Designing a minibinder for a Pseudonocardia transposase domain protein

The target is the transposase IS111A/IS1328/IS1533 N-terminal domain-containing protein from Pseudonocardia.

Target sequence: MVDVATHAGERTFEVVAWLSERHLVLYVPEIEAATTAAAMPDAEDAARSLIVDLTGLDPAAVRCEIRLGRARGGLGGPPLPAV

Starting binder sequence: SYEEDARELERLVDQDIETLVKSGEVFERIRRIIEKYPDDEEAMIVLMRIINKLYRRVRRAAKRSPRARRFFERLKAFQREFFRMFMRNFFEVD

Predicted starting complex, target first:
């Protein structure tokens, strides 16, 4: 367990990621907003920036837990997901 | 094209903040783009970027302008509807 007692104001946001044909889309359910990133290594920074921009929280207070969205056998599918 | 429509919308979003928040023109323009390109993922991603910019600008102004604060309340509701539609159409099924 990480001791975070010195980070009392820290907030953790769930981030759901999925790959479209040309974008990695990052959705943050708690603020009901999304952004894109070039690739998974960029995802946390992109999501953090979105959260900071929309909430005004201190960037140091934002943690992201990034999870892949539901697999559909290919995220390059039509605008409405098929399963 | 959605690119031309998006450039026009972005010009509206880039106006002086007090001009921007005087009317609902930006919301009507966004609705028109959604109606014109309802199944176009790229158009919706471009709209997403512009809406996030709009949100950031208005949230900052709402700290010091009552008119911007009132506009921000409308914008919050609009943004939630947009992203719920976006995610339902492009990300998840029931």
């Amino acid at each position: 367990m990480v001791d975070v007692a010195t980070h009392a104001g820290e907030r953790t946001f769930e981030v759901v990621a999925w790959l479209s044909e040309r974008h990695l889309v990052l959705y943050v359910p708690e603020i009901e907003a999304a952004t894109t990133a070039a690739a998974m290594p960029d995802a946390e920074d992109a999501a953090r920036s979105l959260i900071v921009d929309l909430t005004g929280l201190d960037p140091a207070a934002v943690r992201c837990e990034i999870r892949l969205g539901r697999a559909r056998g290919g995220l390059g599918g039509p605008p409405l997901p098929a399963v | 094209s959605y690119e031309e429509d998006a450039r026009e919308l972005e010009r509206l979003v880039d106006q002086d903040i007090e001009t921007l928040v005087k009317s609902g023109e930006v919301f009507e323009r966004i609705r028109r783009i959604i109606e014109k390109y309802p199944d176009d993922e790229e158009a919706m991603i471009v709209l997403m970027r512009i809406i996030n910019k709009l949100y950031r600008r208005v949230r900052r102004a709402a700290k010091r302008s009552p008119r911007a604060r009132r506009f921000f309340e409308r914008l919050k509701a609009f943004q939630r509807e947009f992203f719920r539609m976006f995610m339902r159409n492009f990300f998840e099924v029931d």

All structures and binding outcomes in this document are computed predictions, not measurements.

1. The starting binder takes N to K at position 52, R to K at 88, and E to M at 92. Its N52 hydrogen-bonds to the backbone of target A34, its R88 has no steady partner, and its E92 forms a salt bridge with target R70. What is the expected affinity change? A decrease. Binder K52 bonds to target T35 instead, while K88 and M92 only graze target R72 and R70, respectively. The binder shifts, gaining a salt bridge to target D53 but losing contacts that include a hydrogen bond to target S20. The lost A34 and R70 interactions may both matter, and the start remains the running best.

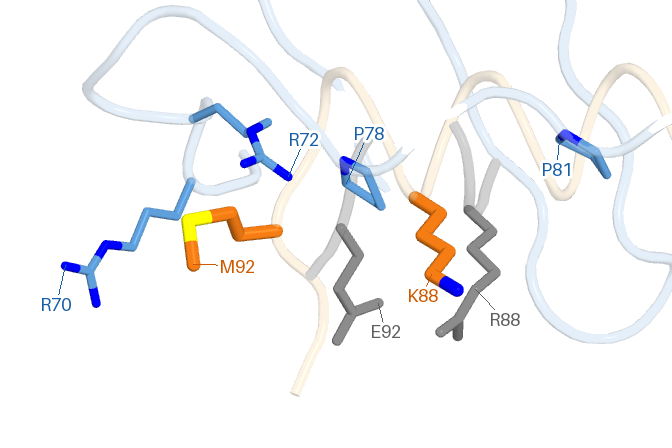
E to M at 92 and R to K at 88, with old side chains gray, new ones orange, and target R70, R72, P78 and P81 blue. Dashes in these pictures mark polar contacts in a single prediction; a bond that most other predictions lack is treated as absent in the text.

2. This round makes M to Q at position 87 and F to Y at 90. Binder M87 rests against target W18 and Y27, while binder F90 has no lasting contact. Does the pair raise, lower, or preserve predicted binding? It lowers it. Binder Y90 reaches target W18 and makes a backbone hydrogen bond with target R72, but Q87 keeps only target Y27. A polar amide probably suits these aromatic rings less well than methionine does.

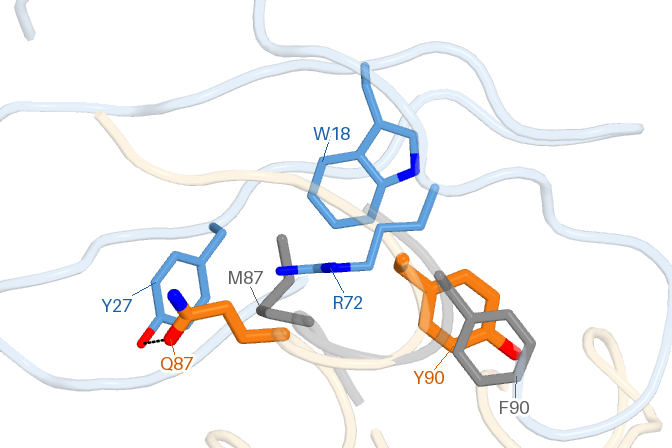
F to Y at 90 and M to Q at 87 near target W18, Y27 and R72, with the old binder laid onto the new pose.

3. Take Q to R at position 79 and N to R at 89. Binder Q79 hydrogen-bonds to the backbone of target I31 and E32, and binder N89 has no steady partner. How well is this variant predicted to bind? About as well as before, so it is not kept. Binder R79 makes the same backbone bonds, suggesting that one hydrogen-bond donor can stand in for another. R89 adds a backbone hydrogen bond to target R72, while binder E41 loses its bond to target S20.

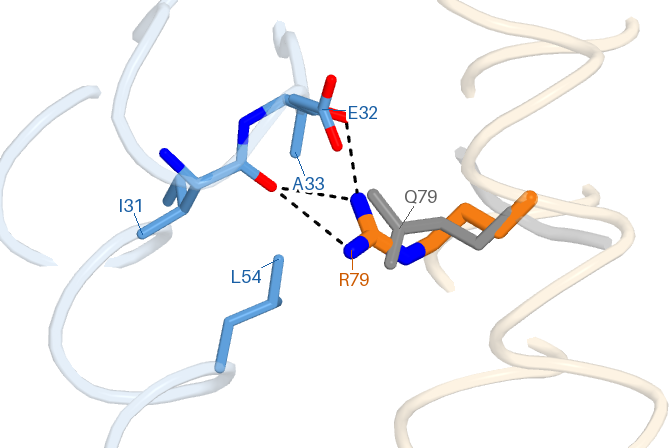
Q to R at 79, with target I31, E32, A33 and L54.

4. The replacements are Y to G at position 55, R to K at 59, and E to D at 92. Binder Y55 leans on target L54, R59 lies against target L54 and T55 and bonds to the backbone of target D53, and E92 pairs with target R70. What happens to the expected affinity? It falls. Binder G55 has no steady contact, K59 keeps only the backbone bond, and D92 touches target R70 without a salt bridge. The binder moves, and its R56 lets go of target D53. Uncovering the hydrophobic target L54 is a plausible cause, and glycine may also weaken the helix.

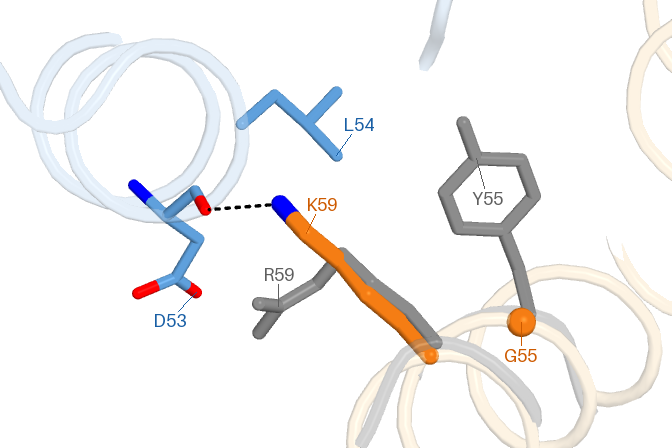
R to K at 59 and Y to G at 55 beside target D53 and L54, with the old binder laid onto the new pose.

5. Consider E to S at position 42 and F to L at 83. Binder E42 makes a salt bridge with target R22 and a hydrogen bond with target H23, while F83 covers target E32, A33 and A34. Is predicted binding raised, lowered, or preserved? Lowered. Binder S42 just brushes target E21, and L83 holds only target A33. Both smaller side chains give up contacts, so either could be responsible.

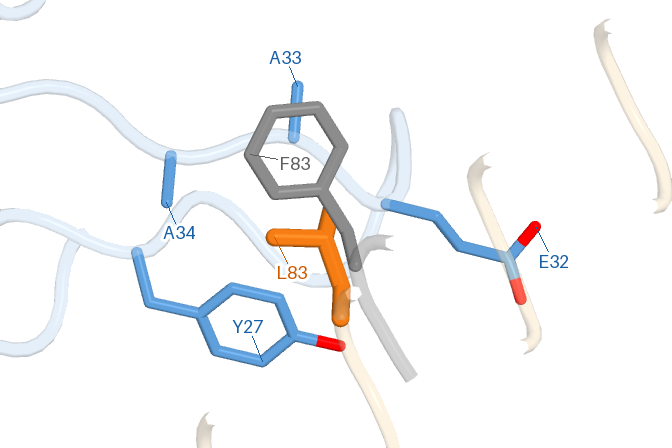
F to L at 83, with target Y27, E32, A33 and A34.

6. Here the binder takes R to E at position 59 and F to M at 91. Its R59 engages target D53, L54 and T55, and its F91 sits against target W18. How well does it bind now? Far less well, by prediction. No reliable placement on the target emerges, so the new contacts are unknown. Glutamate may be repelled by the acidic target D53, and methionine may fit target W18 less well than a ring does.

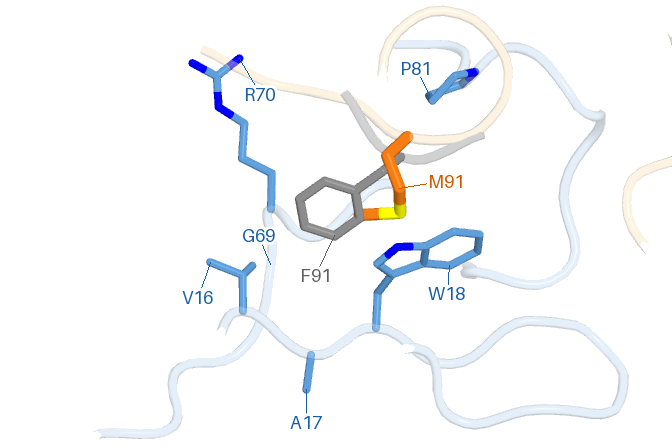
F to M at 91 near target V16, W18 and R70, with the variant laid onto the earlier design's pose.

7. This round combines R to Y at position 56, R to M at 84, and R to H at 88. Binder R56 and R84 form salt bridges with target D53 and E32, respectively, while binder R88 has no steady contact. What is the expected affinity change? A large decrease. The modelled complex is too uncertain to show contacts. Removing positive partners from both acidic target residues is a likely reason, though no single replacement can be blamed.

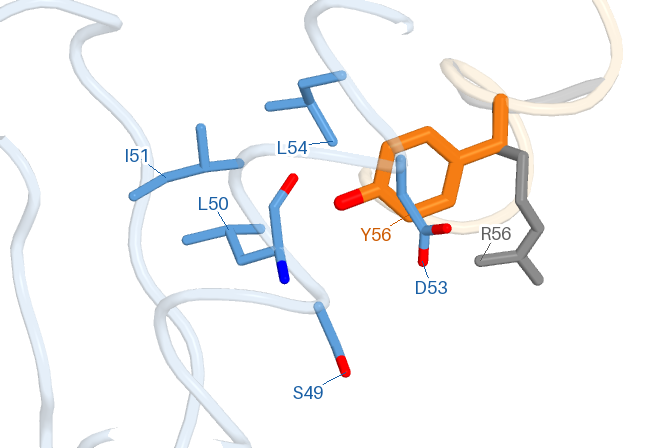
R to Y at 56 near target L50, D53 and L54, with the variant laid onto the earlier design's pose.

8. Take E to R at both positions 42 and 92, where the binder's glutamates pair with target R22 and R70, respectively. Does this raise, lower, or preserve modelled binding? It lowers it. Binder R42 lies against target E21, and R92 finds no steady partner. The binder shifts, and its R59 gains a salt bridge with target D53 but leaves target L54. Positive charges probably fit poorly opposite the target's own arginines.

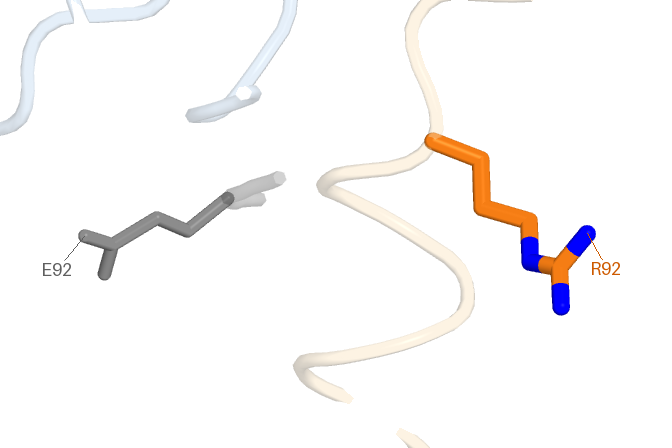
E to R at 92, with the old binder laid onto the new pose and no target residue near enough to draw.

9. The replacements are E to P at position 42 and R to K at 56. Binder E42 engages target R22 and H23, and R56 pairs with target D53. How well is this binder expected to bind? About as well as before, and the start remains the running best. Binder K56 keeps the packing and salt bridge, while P42 touches target E21 instead. The contacts of binder E42 thus seem dispensable here, although lysine could be masking a cost.

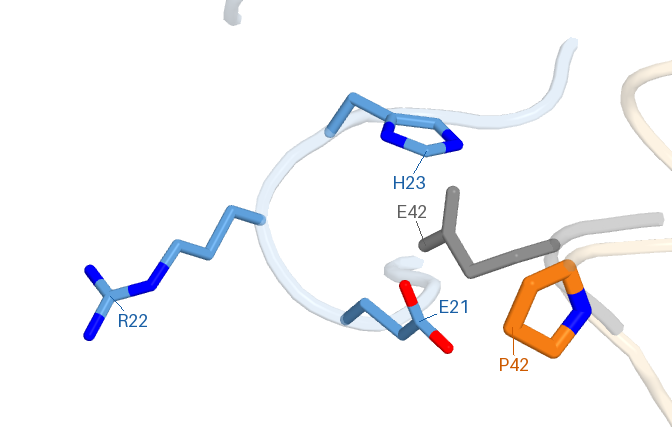
E to P at 42, with target E21, R22 and H23.

10. Now R to K at position 56 comes with N to Q at 89. Binder R56 pairs with target D53, and binder N89 has no lasting contact. What is the expected affinity change? An increase, and both replacements enter the running best. Binder K56 retains the packing and salt bridge with target D53, and Q89 lightly touches target R72. These contacts hardly explain the gain. The contrast with round 9 could reflect keeping binder E42, adding Q89, or both.

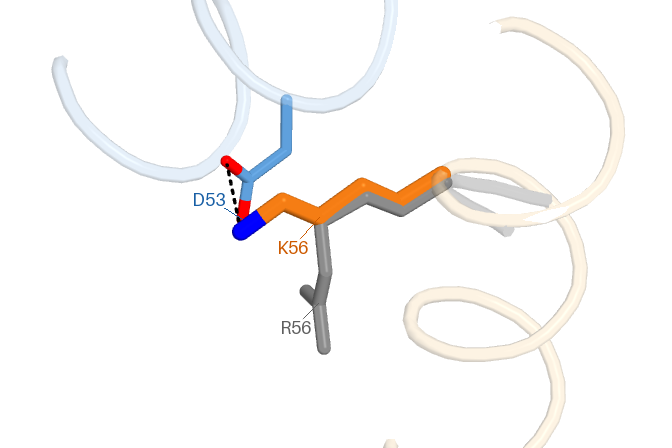
R to K at 56, with target D53.

11. Consider M to I at positions 48 and 87, with D to N at 94. Binder M48 rests on target A34 and T35, M87 rests on target W18 and Y27, and binder D94 has no steady partner. Is predicted binding raised, lowered, or preserved? Lowered. Binder I48 only skims target A34, T35 and T36, while I87 keeps both aromatic partners and N94 stays unengaged. Elsewhere, contacts with target I31, L50 and T55 are lost and one with target V25 is gained. Isoleucine branches close to the backbone and may lack the reach needed at 48.

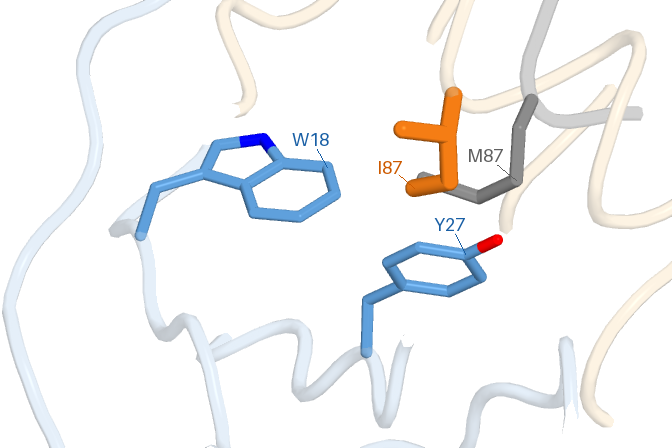
M to I at 87, with target W18 and Y27.

12. This round makes M to K at position 87 and F to L at 91. Binder M87 touches target W18 and Y27, and in the running best F91 touches target W18, V25 and A71. How well is the variant predicted to bind? Less well than before. Binder K87 keeps only target Y27, and L91 settles against target V16, W18 and Y27. As in round 2, a polar residue at 87 loses target W18, which suggests that this patch prefers a nonpolar partner.

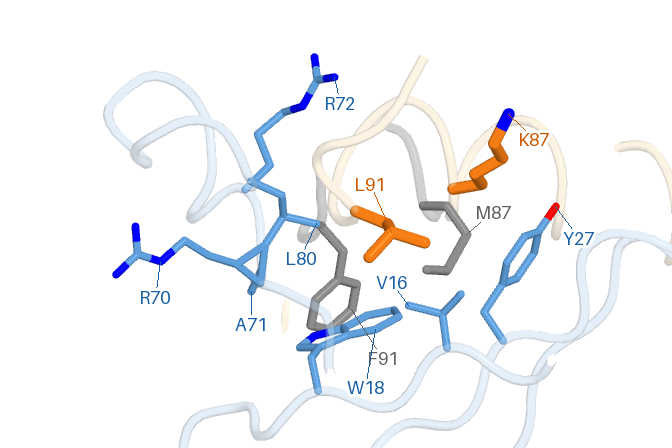
F to L at 91 and M to K at 87, with target residues including V16, W18, Y27 and A71.

13. The binder takes N to D at position 52, Q to M at 89, and F to Q at 90. Its N52 bonds to the backbone of target A34 and touches target L50. Its Q89 grazes target R72, with which its F90 now shares a backbone hydrogen bond. What happens to the expected affinity? It drops sharply, leaving no trustworthy complex to inspect. One possible reason is that aspartate cannot donate a hydrogen bond as asparagine does, and it brings negative charge near target D53.

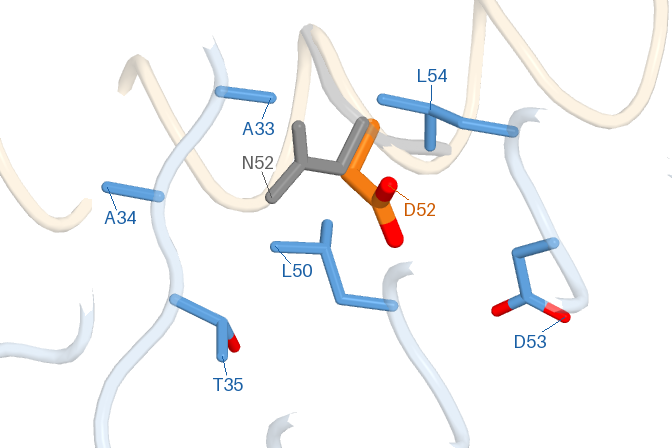
N to D at 52 near target A34, L50 and D53, with the variant laid onto the earlier design's pose.

14. Take M to L at position 48, Q to Y at 79, and F to V at 83. Binder M48 lies on target A34 and T35, Q79 bonds to the backbone of target I31 and E32, and F83 covers target E32 through A34. Does the set raise, lower, or preserve predicted binding? It raises it, and all three join the running best. Binder L48 keeps the same partners, Y79 presses against target A33 and L54 and bonds to the backbone of target A34, and V83 meets target Y27 and A33. Elsewhere the binder gains packing with target T36 and R72 and loses it with target L50 and R70. Tyrosine may help by joining nonpolar contact to a hydrogen bond, with valine making room, but none of the three is tested alone.

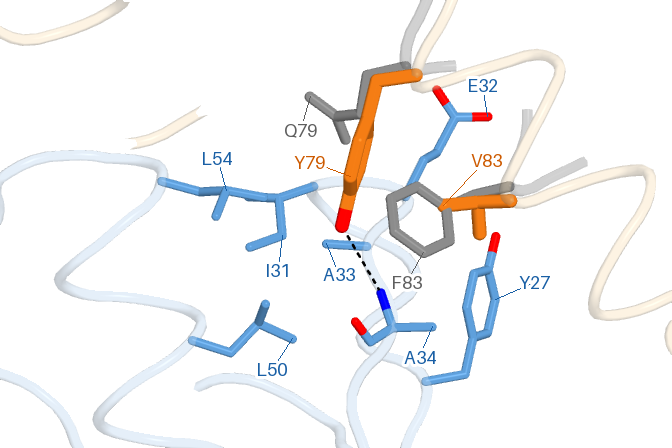
Q to Y at 79 and F to V at 83, with target residues including Y27, A33, A34 and L54.

15. The replacements are I to N at position 45, Y to L at 79, and M to F at 87. Binder I45 touches target H23 and T36, Y79 engages target A33, A34 and L54, and M87 lies on target W18, V25 and Y27. How well is this binder expected to bind? Far less well than before. Its position on the target is too uncertain to read. Leucine cannot make tyrosine's hydrogen bond, asparagine removes nonpolar surface, and a rigid ring may crowd position 87, so all three could contribute.

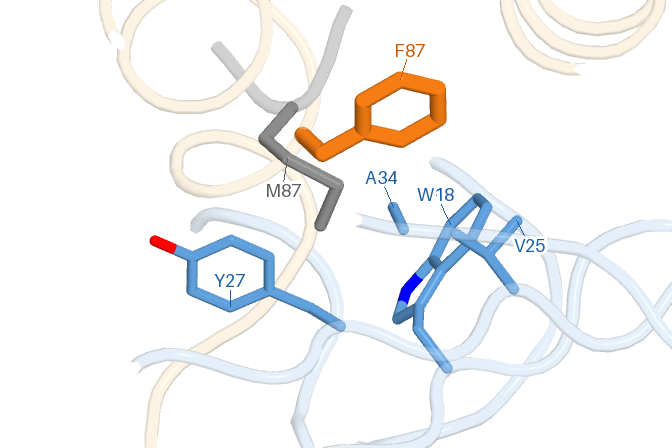
M to F at 87 near target W18, V25, Y27 and A34, with the variant laid onto the earlier design's pose.

16. Consider I to L at position 45 and E to D at 92. Binder I45 sits against target H23 and T36, and E92 against target R72. What is the expected affinity change? None to speak of, so the running best stands. Binder L45 keeps both partners, and D92 adds salt bridges with target R70 and R72, while binder E42 loses its packing with target H23. Salt bridges from a loop may be worth little here, perhaps because water competes for the charges.

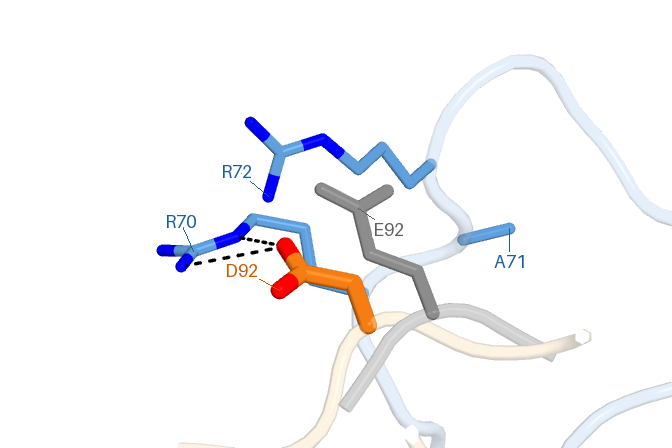
E to D at 92, with target R70, A71 and R72.

17. This round makes M to V at position 87 and F to P at 91. Both original binder residues touch target W18 and V25, and M87 also reaches target Y27. Is predicted binding raised, lowered, or preserved? Lowered. Binder V87 keeps only target Y27, and P91 scarcely reaches target R70. Farther off, the binder loses interactions with target S20, R22 and H23. The smaller side chains probably leave the target's aromatic patch poorly covered.

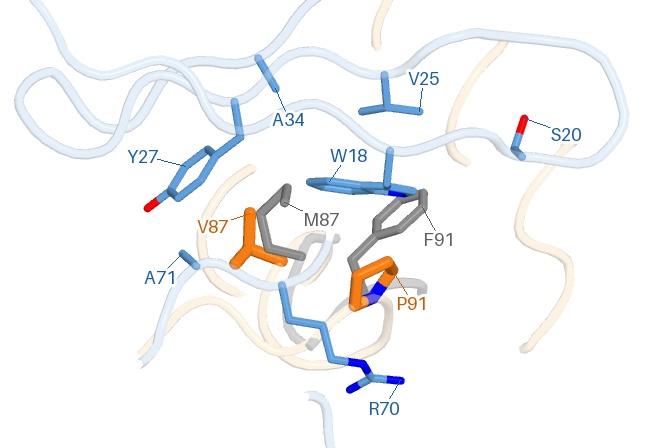
F to P at 91 and M to V at 87, with target residues including W18, V25, Y27 and R70.

The best design overall comes from round 14 and is predicted to bind far better than the start, with a confidently modelled interface. It carries R to K at 56 and N to Q at 89 from round 10, together with M to L at 48, Q to Y at 79, and F to V at 83.

Final binder sequence: SYEEDARELERLVDQDIETLVKSGEVFERIRRIIEKYPDDEEAMIVLLRIINKLYKRVRRAAKRSPRARRFFERLKAFYREFVRMFMRQFFEVD

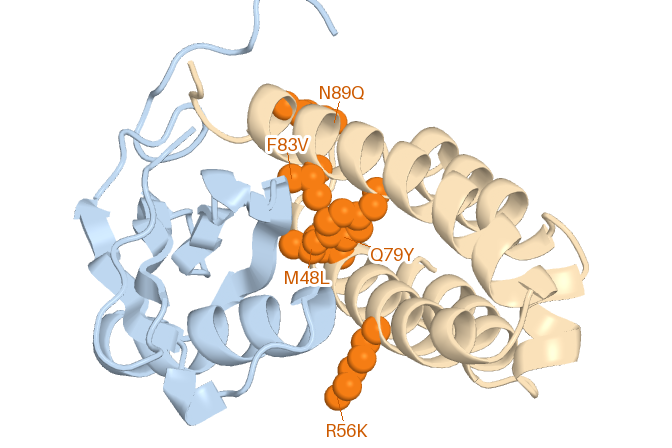
The whole final complex, with the target pale blue, the binder pale orange, and side chains that differ from the start as orange spheres.

The predictions favor a binder that covers the target's strands with nonpolar side chains, though each positional preference is inferred from replacements made in groups. Binder M87 and F91 suit the patch formed by target W18, V25 and Y27. Leucine or methionine at 48 suits target A34 and T35, and isoleucine or leucine at 45 suits target H23 and T36. Tyrosine at 79, alongside valine at 83, spans target A33 and L54, and both it and binder N52 hydrogen-bond to the backbone of target A34.

Around this core, the predictions favor binder Y55 and R59 over target L54, with positive side chains at 56 for target D53 and at 80 and 84 for target E32. Acidic residues at 42 and 92 fit the nearby target arginines, although their salt bridges seem less decisive. The changes to avoid are acids at 52 or 59, arginines at 42 and 92, glycine at 55, removing the positive charges at 56 and 84 together, and giving up M87 or F91, since every variant that replaces either is predicted to bind less well.